Student: How does a nanobody grip a site where acidic side chains and an arginine surround a patch of leucine and isoleucine? The target is a MoaD/ThiS family protein from Candidatus Abyssubacteria.

Target sequence: MEFPLYGQSAGSPVKDSNDMPNVKVRYLGAFADSVPSKEETCSFTARSLGALLDQLLERNGERFRSLMINPETGNLRSGTTLLVNGQRRDLDHELSDGDEITLLTPVAGGNTS

Starting nanobody, numbered sequentially along the chain: QVQLQESGGGLVQPGGSLRLSCAASGSFSSGYMNGWYRQPPGKQREWVATISGDGYTYYADSVKGRFAISRDNAKNTVYLQMNDLKPEDTAVYYCNAGLITFNSWGQGTQVTVSS

Modelled complex:
């Protein structure tokens, strides 16, 4: 043994433990017109979908906020679609590093149910 | 989570003015929506006004033109300027600060408009 065998445990130290996890956010429908870029990568510390949306509300302007939030109630507007990796999820959904989040305003023809 | 405390309530004659303050125990982030709500005697709590993180304001029809909501981020305080007060404005006034993940409410301040 010519030197400590660092390569297995230390040769690839997991830098992710000190890096913030991140997700890709896609803005569709009217959301796309309310933001500078239809796609962005966002880091997050709290793992819920709701906490990610709070971060997006902090970084985006009033047009984005007014499309997402009802000012009388403070809640998401009815019909807002939240997808994680192509599946609808609730605000409590736990995010993982590398997830793809899609935000979509209500679409025509979907309001009957 | 921020704690909120309202002040500035009291007894005022019809046509008078009051300014309510809502002091926060910590900083508001730009994502917070801040609101004022009121509960008249024997009635449900109703929305009065909202100010967004960017300073856009929204008002219930019953108070438009008479009330003005504002925020001073340096002081972590939200205000409600109430002018041309009417007996119907009598209520306990509550401030709110909210994000999608949580809401904080103050304990309320009594406003009574009576001669």
């Amino acid at each position: 043994m010519e030197f400590p065998l660092y390569g297995q445990s230390a040769g690839s130290p997991v830098k992710d433990s000190n890096d913030m996890p991140n997700v890709k956010v896609r803005y569709l429908g009217a959301f796309a017109d309310s933001v500078p870029s239809k796609e962005e990568t966002c880091s997050f510390t709290a793992r819920s979908l709701g906490a990610l949306l709070d971060q997006l509300l902090e970084r985006n302007g009033e047009r984005f906020r007014s499309l997402m939030i009802n000012p009388e109630t403070g809640n998401l507007r009815s019909g807002t679609t939240l997808l994680v990796n192509g599946q609808r999820r609730d605000l409590d959904h736990e995010l993982s590093d590398g997830d793809e989040i899609t935000l979509l305003t209500p679409v025509a023809g979907g309001n009957t149910s | 989570q921020v704690q909120l405390q309202e002040s500035g309530g009291g007894l005022v004659q019809p046509g008078g003015s009051l300014r309510l303050s809502c002091a926060a125990s910590g900083s508001f982030s730009s994502g917070y929506m801040n609101g004022w709500y009121r509960q008249p005697p024997g009635k449900q709590r109703e929305w009065v006004a909202t100010i967004s993180g960017d300073g856009y304001t929204y008002y219930a029809d019953s108070v438009k033109g008479r009330f003005a909501i504002s925020r001073d981020n340096a002081k972590n305080t939200v205000y409600l300027q109430m002018n041309d007060l009417k007996p119907e404005d009598t209520a306990v006034y509550y401030c709110n600060a909210g994000l999608i993940t949580f809401n904080s409410w103050g304990q309320g301040t009594q406003v009574t408009v009576s001669s």

Tutor: It has to cover the hydrophobic patch while giving nearby charges polar partners. Initially, the binder's CDR1 meets target Glu58 and Arg65, its CDR2 meets Glu62 and Pro71, and its CDR3 meets Asp54 and the patch. All structures and binding effects here are computed, not measured.

Student: Do the binder substitutions G53Y and G98N enhance binding?

Tutor: Yes, binding is predicted to improve. In CDR3, Gly98 has no steady contact, whereas Asn98 rests against target Gly74 and hydrogen-bonds to its backbone. In CDR2, Gly53 grazes target Arg65, while Tyr53 finds no lasting partner. The amide may explain the gain, though neither substitution is isolated. This variant becomes the template.

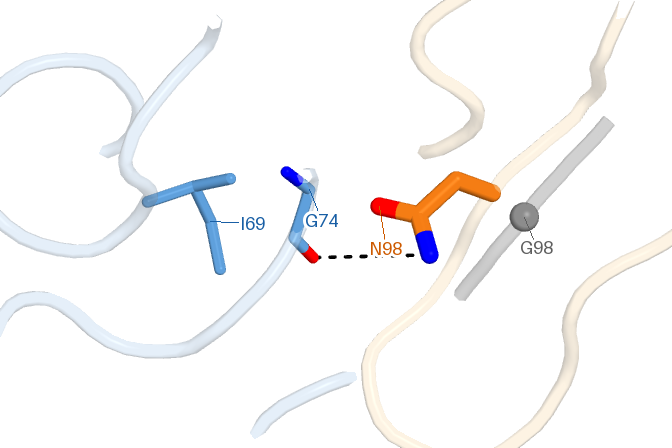
G98N near target Ile69 and Gly74, with the old side chain gray, the new one orange and target residues blue. Each close-up shows one of several predicted models, with close polar atoms joined by dashes; the text follows the consensus of the predictions, so the two can differ.

Student: Which binds more tightly, the G31A, S52T variant or the template?

Tutor: The template, by a wide predicted margin. Its Gly31, in CDR1, skims target Leu57, Glu58 and Arg65, and its Ser52, in CDR2, hydrogen-bonds to Glu62. The variant has no reliable placement, so its contacts cannot explain the loss.

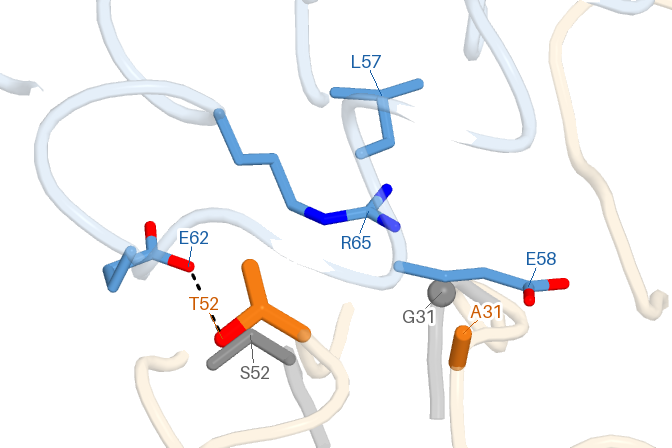
S52T and G31A near target Leu57, Glu58, Glu62 and Arg65.

Student: With G31D and S52T, is binding tightened or loosened?

Tutor: Greatly loosened in the model, again without a dependable pose. Binder Asp31 might repel target Glu58, but the shared Thr52 is also suspect.

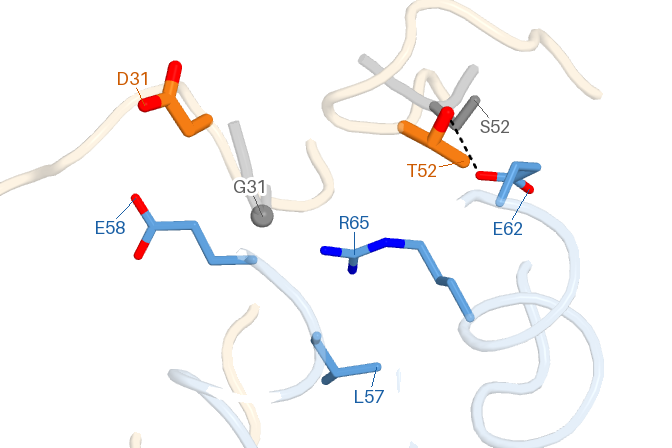
S52T and G31D near target Glu58, Glu62 and Arg65.

Student: Up, down or flat for S30G, D54Y and N98Q?

Tutor: Far down, as predicted, with the pose uncertain. Binder Ser30 hydrogen-bonds with target Glu58 and Arg65, and glycine may make that loop floppier. Tyrosine removes the binder's Asp54 charge beside target Glu62, yet adds bulk, while glutamine may overreach Gly74.

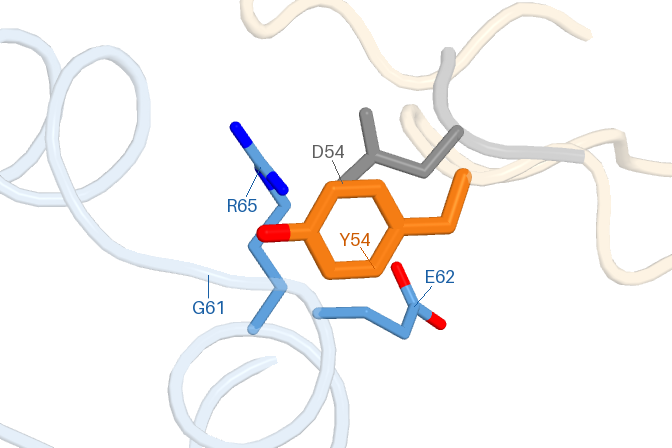
D54Y near target Gly61, Glu62 and Arg65.

Student: Imagine the template with only S30R and S52G. How would its affinity compare?

Tutor: Predicted affinity is roughly unchanged. Binder Arg30 trades serine's bonds for packing against target Glu58 and a hydrogen bond to the Asn60 backbone. Gly52 gives up the bond to Glu62. Gains and losses may cancel, and the template stays.

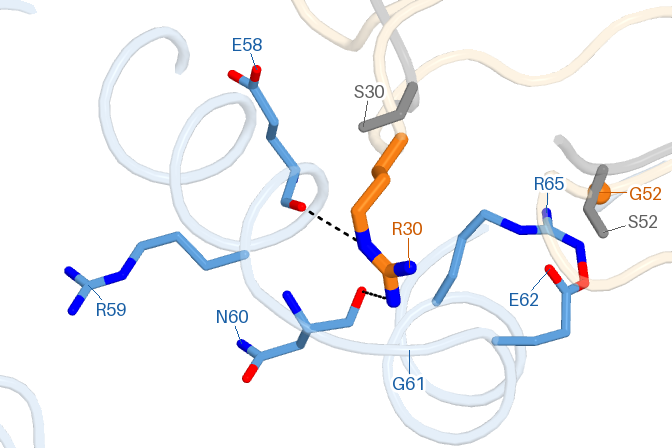
S30R and S52G near target Glu58, Asn60, Glu62 and Arg65.

Student: Does the S29Y, G31R, L99G variant enhance binding?

Tutor: No, predicted binding falls sharply, and no pose is convincing. Tyrosine replaces the binder serine that bonds to target Glu58, arginine may crowd position 31, and glycine removes the CDR3 side chain lying against target Asp54.

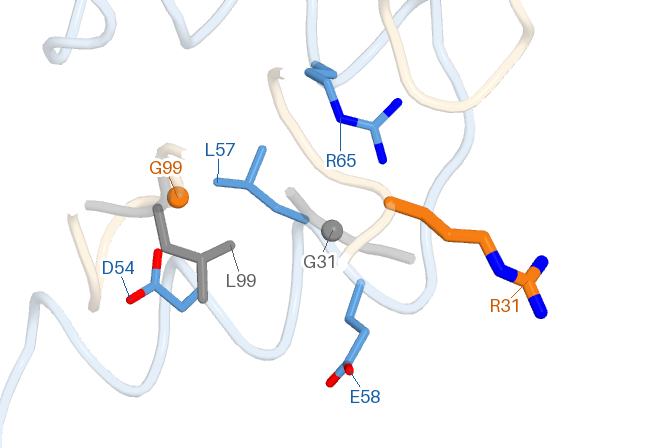
G31R and L99G, overlaid on the template's pose, near target Asp54, Glu58 and Arg65.

Student: Which holds tighter, the S30L, T101H variant or the template?

Tutor: The template is strongly favored computationally, and the variant's placement is unclear. Binder Thr101 sits against target Gly50 and Ala51 and bonds to Asp54 through both hydroxyl and backbone. Histidine may be too large there, and Leu30 lacks serine's hydroxyl.

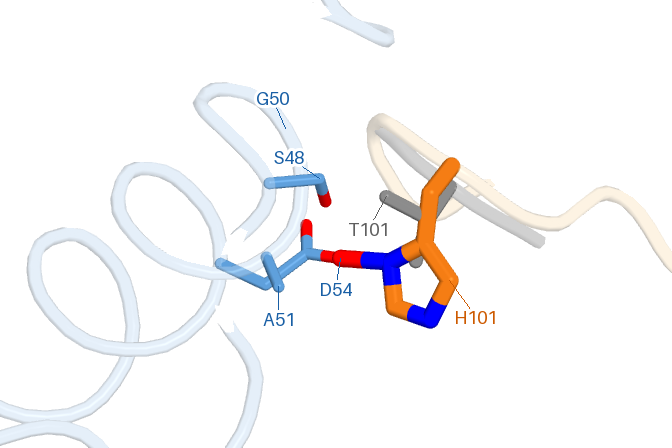
T101H near target Gly50, Ala51 and Asp54.

Student: Do Y56M, L99I and T101I tighten or loosen binding?

Tutor: They are predicted to loosen it greatly, leaving no trustworthy pose. Binder Ile101 keeps threonine's branching but lacks its hydroxyl for target Asp54. Met56 removes the CDR2 ring lying on Glu62, and Ile99 reshapes another side chain facing Asp54. Any could contribute.

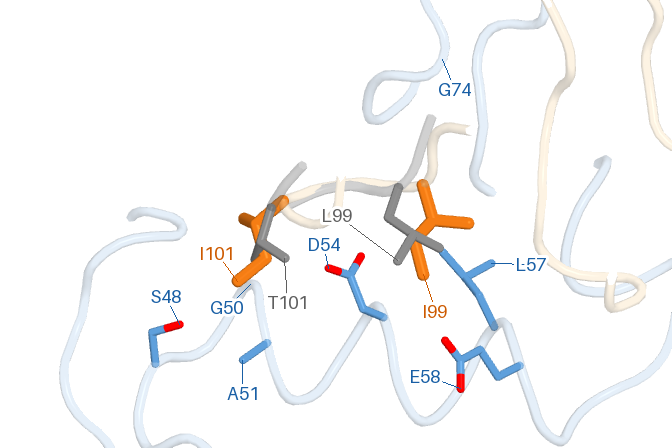
T101I and L99I near target Gly50, Ala51 and Asp54.

Student: Up, down or flat with G31Y, Y56F and N98T?

Tutor: Steeply down in the prediction, with no settled pose. Binder Tyr31 may crowd target Glu58 and Arg65, and Thr98 may fall short of Gly74. Phe56 keeps the ring that meets Glu62, losing only its hydroxyl.

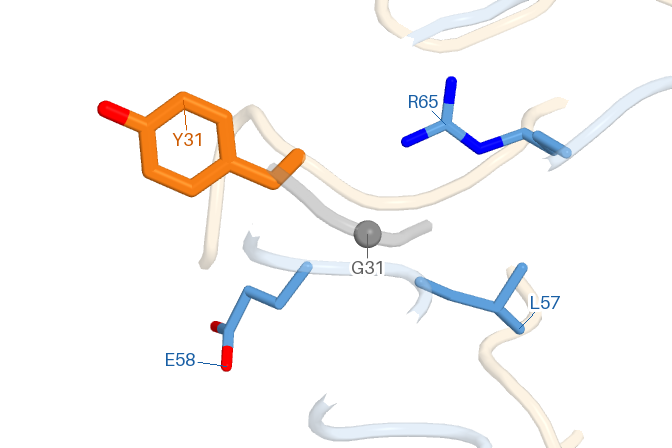
G31Y, overlaid on the template's pose, near target Leu57, Glu58 and Arg65.

Student: Suppose only S29G and S52T differ. How does affinity compare?

Tutor: Modelled affinity is much lower. Binder Thr52 keeps the bond to target Glu62 and adds packing on Glu62 and Arg65. However, Gly29 lets go of Glu58, and Ser30 loses its bonds. Weaker CDR1 attachment may matter, although every Thr52 variant so far fares badly.

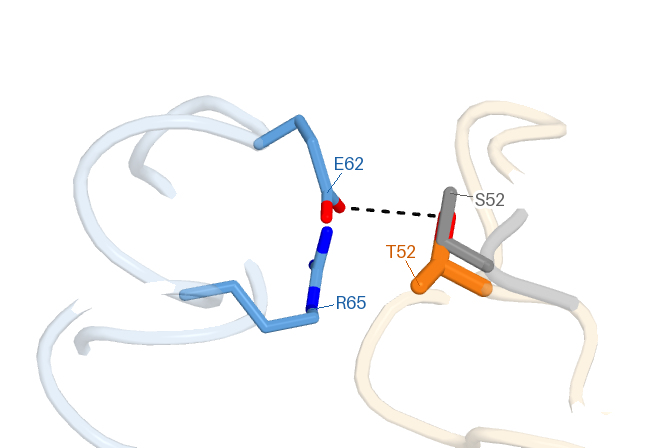
S52T near target Glu62 and Arg65.

Student: Does the G31K, L99H variant improve binding?

Tutor: No, expected binding is far weaker, despite new contacts. Binder Lys31 lies against target Glu58, His99 adds a hydrogen bond to Asp54, and Tyr53 meets Arg65. Meanwhile, binder Ser29 and Ser30 lose their hydrogen bonds. The long lysine may displace CDR1, but the contacts leave the cause open.

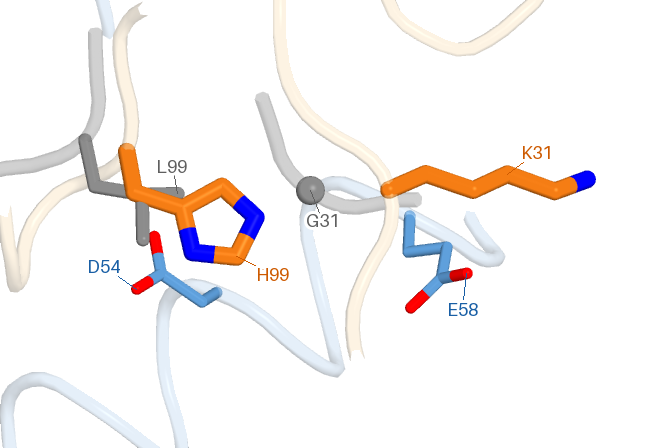
G31K and L99H near target Asp54 and Glu58, with the old binder overlaid on the new pose.

Student: Between the template and the S30L, L99Q, I100V variant, which binds better?

Tutor: The template is far ahead in the model, and the variant has no credible pose. Binder Ile100 nestles among target Gly50, Leu53, Leu57, Ile69 and Leu91. Valine, one carbon shorter, may underfill that patch, though both accompanying substitutions also alter contact residues.

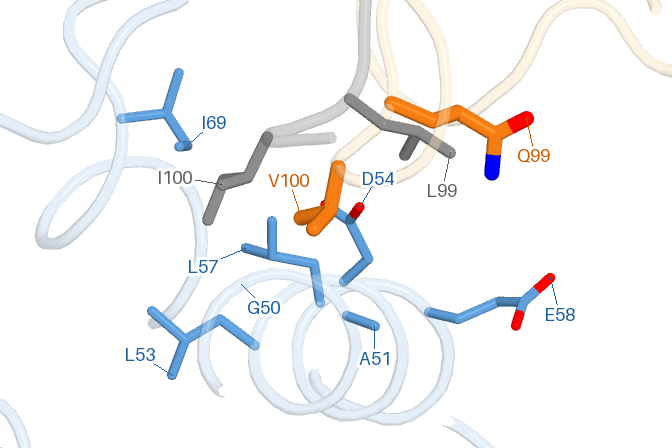
I100V and L99Q, overlaid on the template's pose, near target Leu53, Asp54, Leu57 and Ile69.

Student: With S29F and D54E, is the grip tighter or looser?

Tutor: Much looser, by the look of the prediction, and the pose is unresolved. Binder Phe29 cannot replace serine's bond to target Glu58, while Glu54 may carry its negative charge closer to target Glu62.

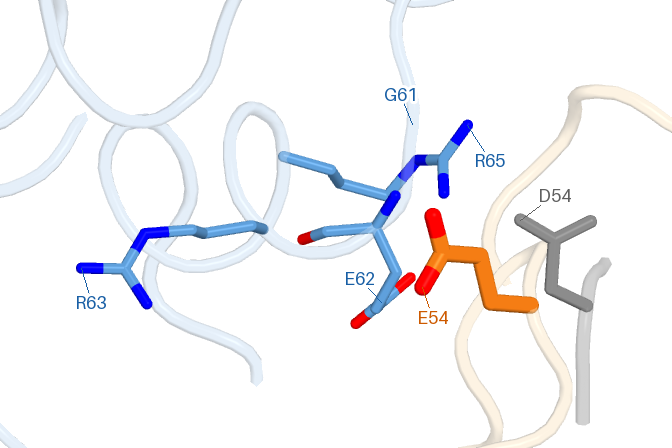
D54E, overlaid on the template's pose, near target Glu62 and Arg65.

Student: Up, down or flat for S30P, L99S and I100Y?

Tutor: Computed binding is far down, without a reliable pose. Binder Tyr100 may be too bulky for isoleucine's niche. Pro30 constrains CDR1, and Ser99 offers less surface to target Asp54.

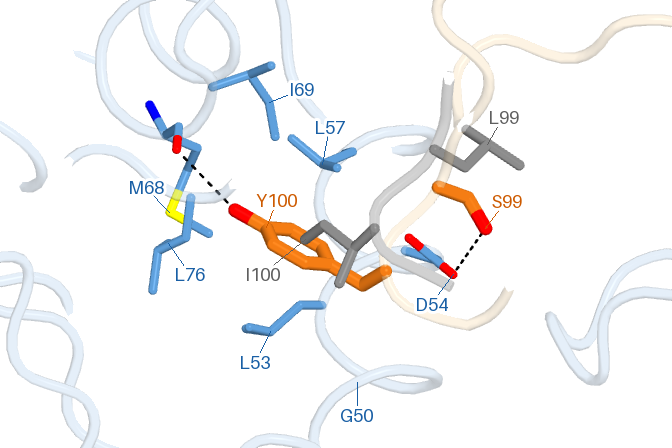
I100Y and L99S near target Leu53, Asp54, Leu57 and Ile69.

Student: Picture the template with S29K, T50S and I100Y. What happens to affinity?

Tutor: It is predicted to be far lower, with placement again doubtful. Binder Tyr100 recurs, adding to the suspicion. Yet Ser50 also removes a methyl from a CDR2 residue resting on target Pro71, and Lys29 replaces a hydrogen-bonding partner of Glu58.

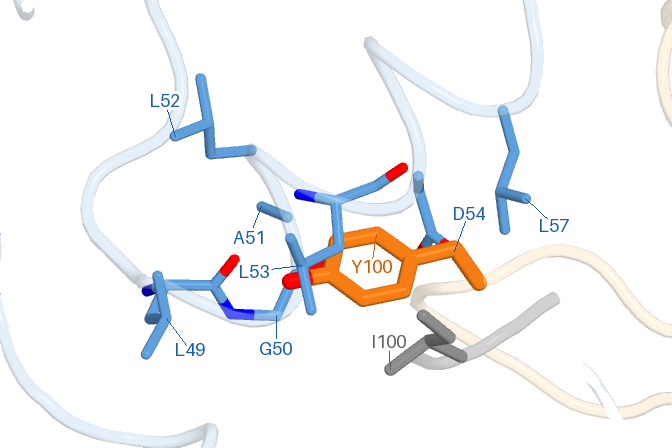
I100Y, overlaid on the template's pose, near target Gly50, Leu53 and Leu57.

Student: Do S30D, N98L and T101F strengthen binding?

Tutor: No, they greatly weaken it in the model, and no clear pose emerges. Binder Asp30 could repel target Glu58, while Leu98 and Phe101 lack the polar groups that bond to target Gly74 and Asp54.

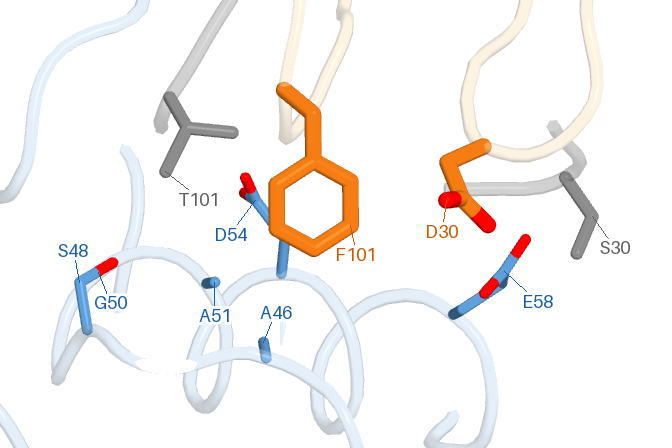
T101F and S30D, overlaid on the template's pose, near target Gly50, Ala51, Asp54 and Glu58.

Student: Which binds more tightly, the S52R, I100T variant or the template?

Tutor: The template is expected to, by far, and the variant's pose is uncertain. Binder Thr100 would bring a hydroxyl into the hydrophobic patch. Arg52 could complement target Glu62, but may be too large and would neighbor Arg65.

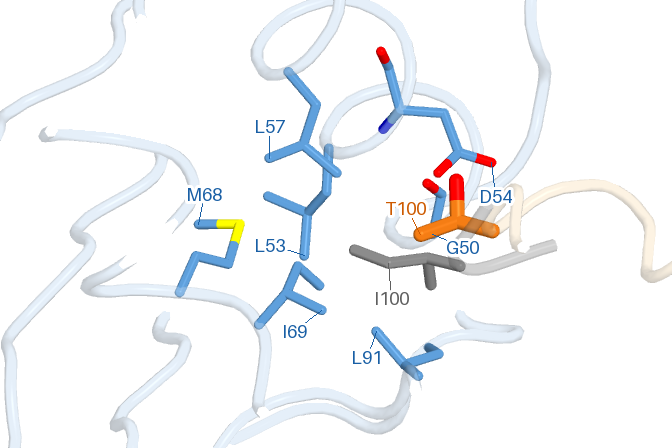
I100T, overlaid on the template's pose, near target Leu53, Leu57, Ile69 and Leu91.

Student: With G31A, Y53S and L99K, is binding tightened or loosened?

Tutor: Tightened, according to the prediction. Binder Ala31 packs against target Glu58, which glycine only brushes, and Ser53 bonds to Arg65, where tyrosine has no steady contact. Lys99 lies against target Asp54 as leucine does, now with a complementary charge, though no salt bridge appears. Binder Ile100 gains packing on that aspartate as Thr101 loses it.

Ser30's bonds disappear here too, so their loss alone seems insufficient to explain earlier setbacks, and Ala31 is evidently tolerated in this combination. The substitutions share the credit, and this becomes the template.

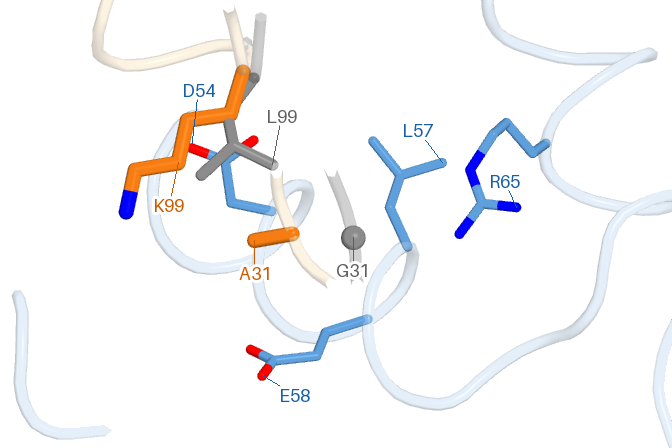
G31A and L99K near target Asp54, Leu57, Glu58 and Arg65.

Student: Which design is best overall?

Tutor: This one, predicted to bind far better than the start, with a confidently modelled interface. It carries G31A, G53S, G98N and L99K relative to the starting sequence: QVQLQESGGGLVQPGGSLRLSCAASGSFSSAYMNGWYRQPPGKQREWVATISSDGYTYYADSVKGRFAISRDNAKNTVYLQMNDLKPEDTAVYYCNANKITFNSWGQGTQVTVSS

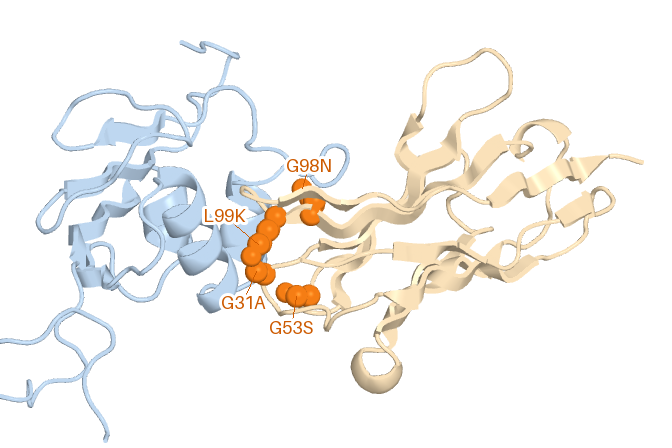
The final complex, with the target pale blue, the binder pale orange and side chains differing from the start as orange spheres.

Student: What does this target want from a binder?

Tutor: The predictions favor isoleucine at binder position 100 for the hydrophobic patch, beside a small hydroxyl-bearing residue at 101 for target Asp54. They favor Asn98 against target Gly74 and accommodate Lys99 beside Asp54. Small side chains suit binder positions 31 and 53, with alanine against target Glu58 and serine bonding to Arg65.

Binder Ser52, Tyr56 and Tyr58 engage target Glu62, and binder Asp54 pairs with Arg65. Binder Met33, Tyr37, Trp47 and Thr50 hold the target loop around Pro71 and Glu72 through packing and bonds to its backbone.

The predictions discourage bulk at binder position 31, threonine or arginine at 52, and replacing Ser29, Asp54, Ile100 or Thr101. Since every variant combines substitutions, these preferences remain inferences.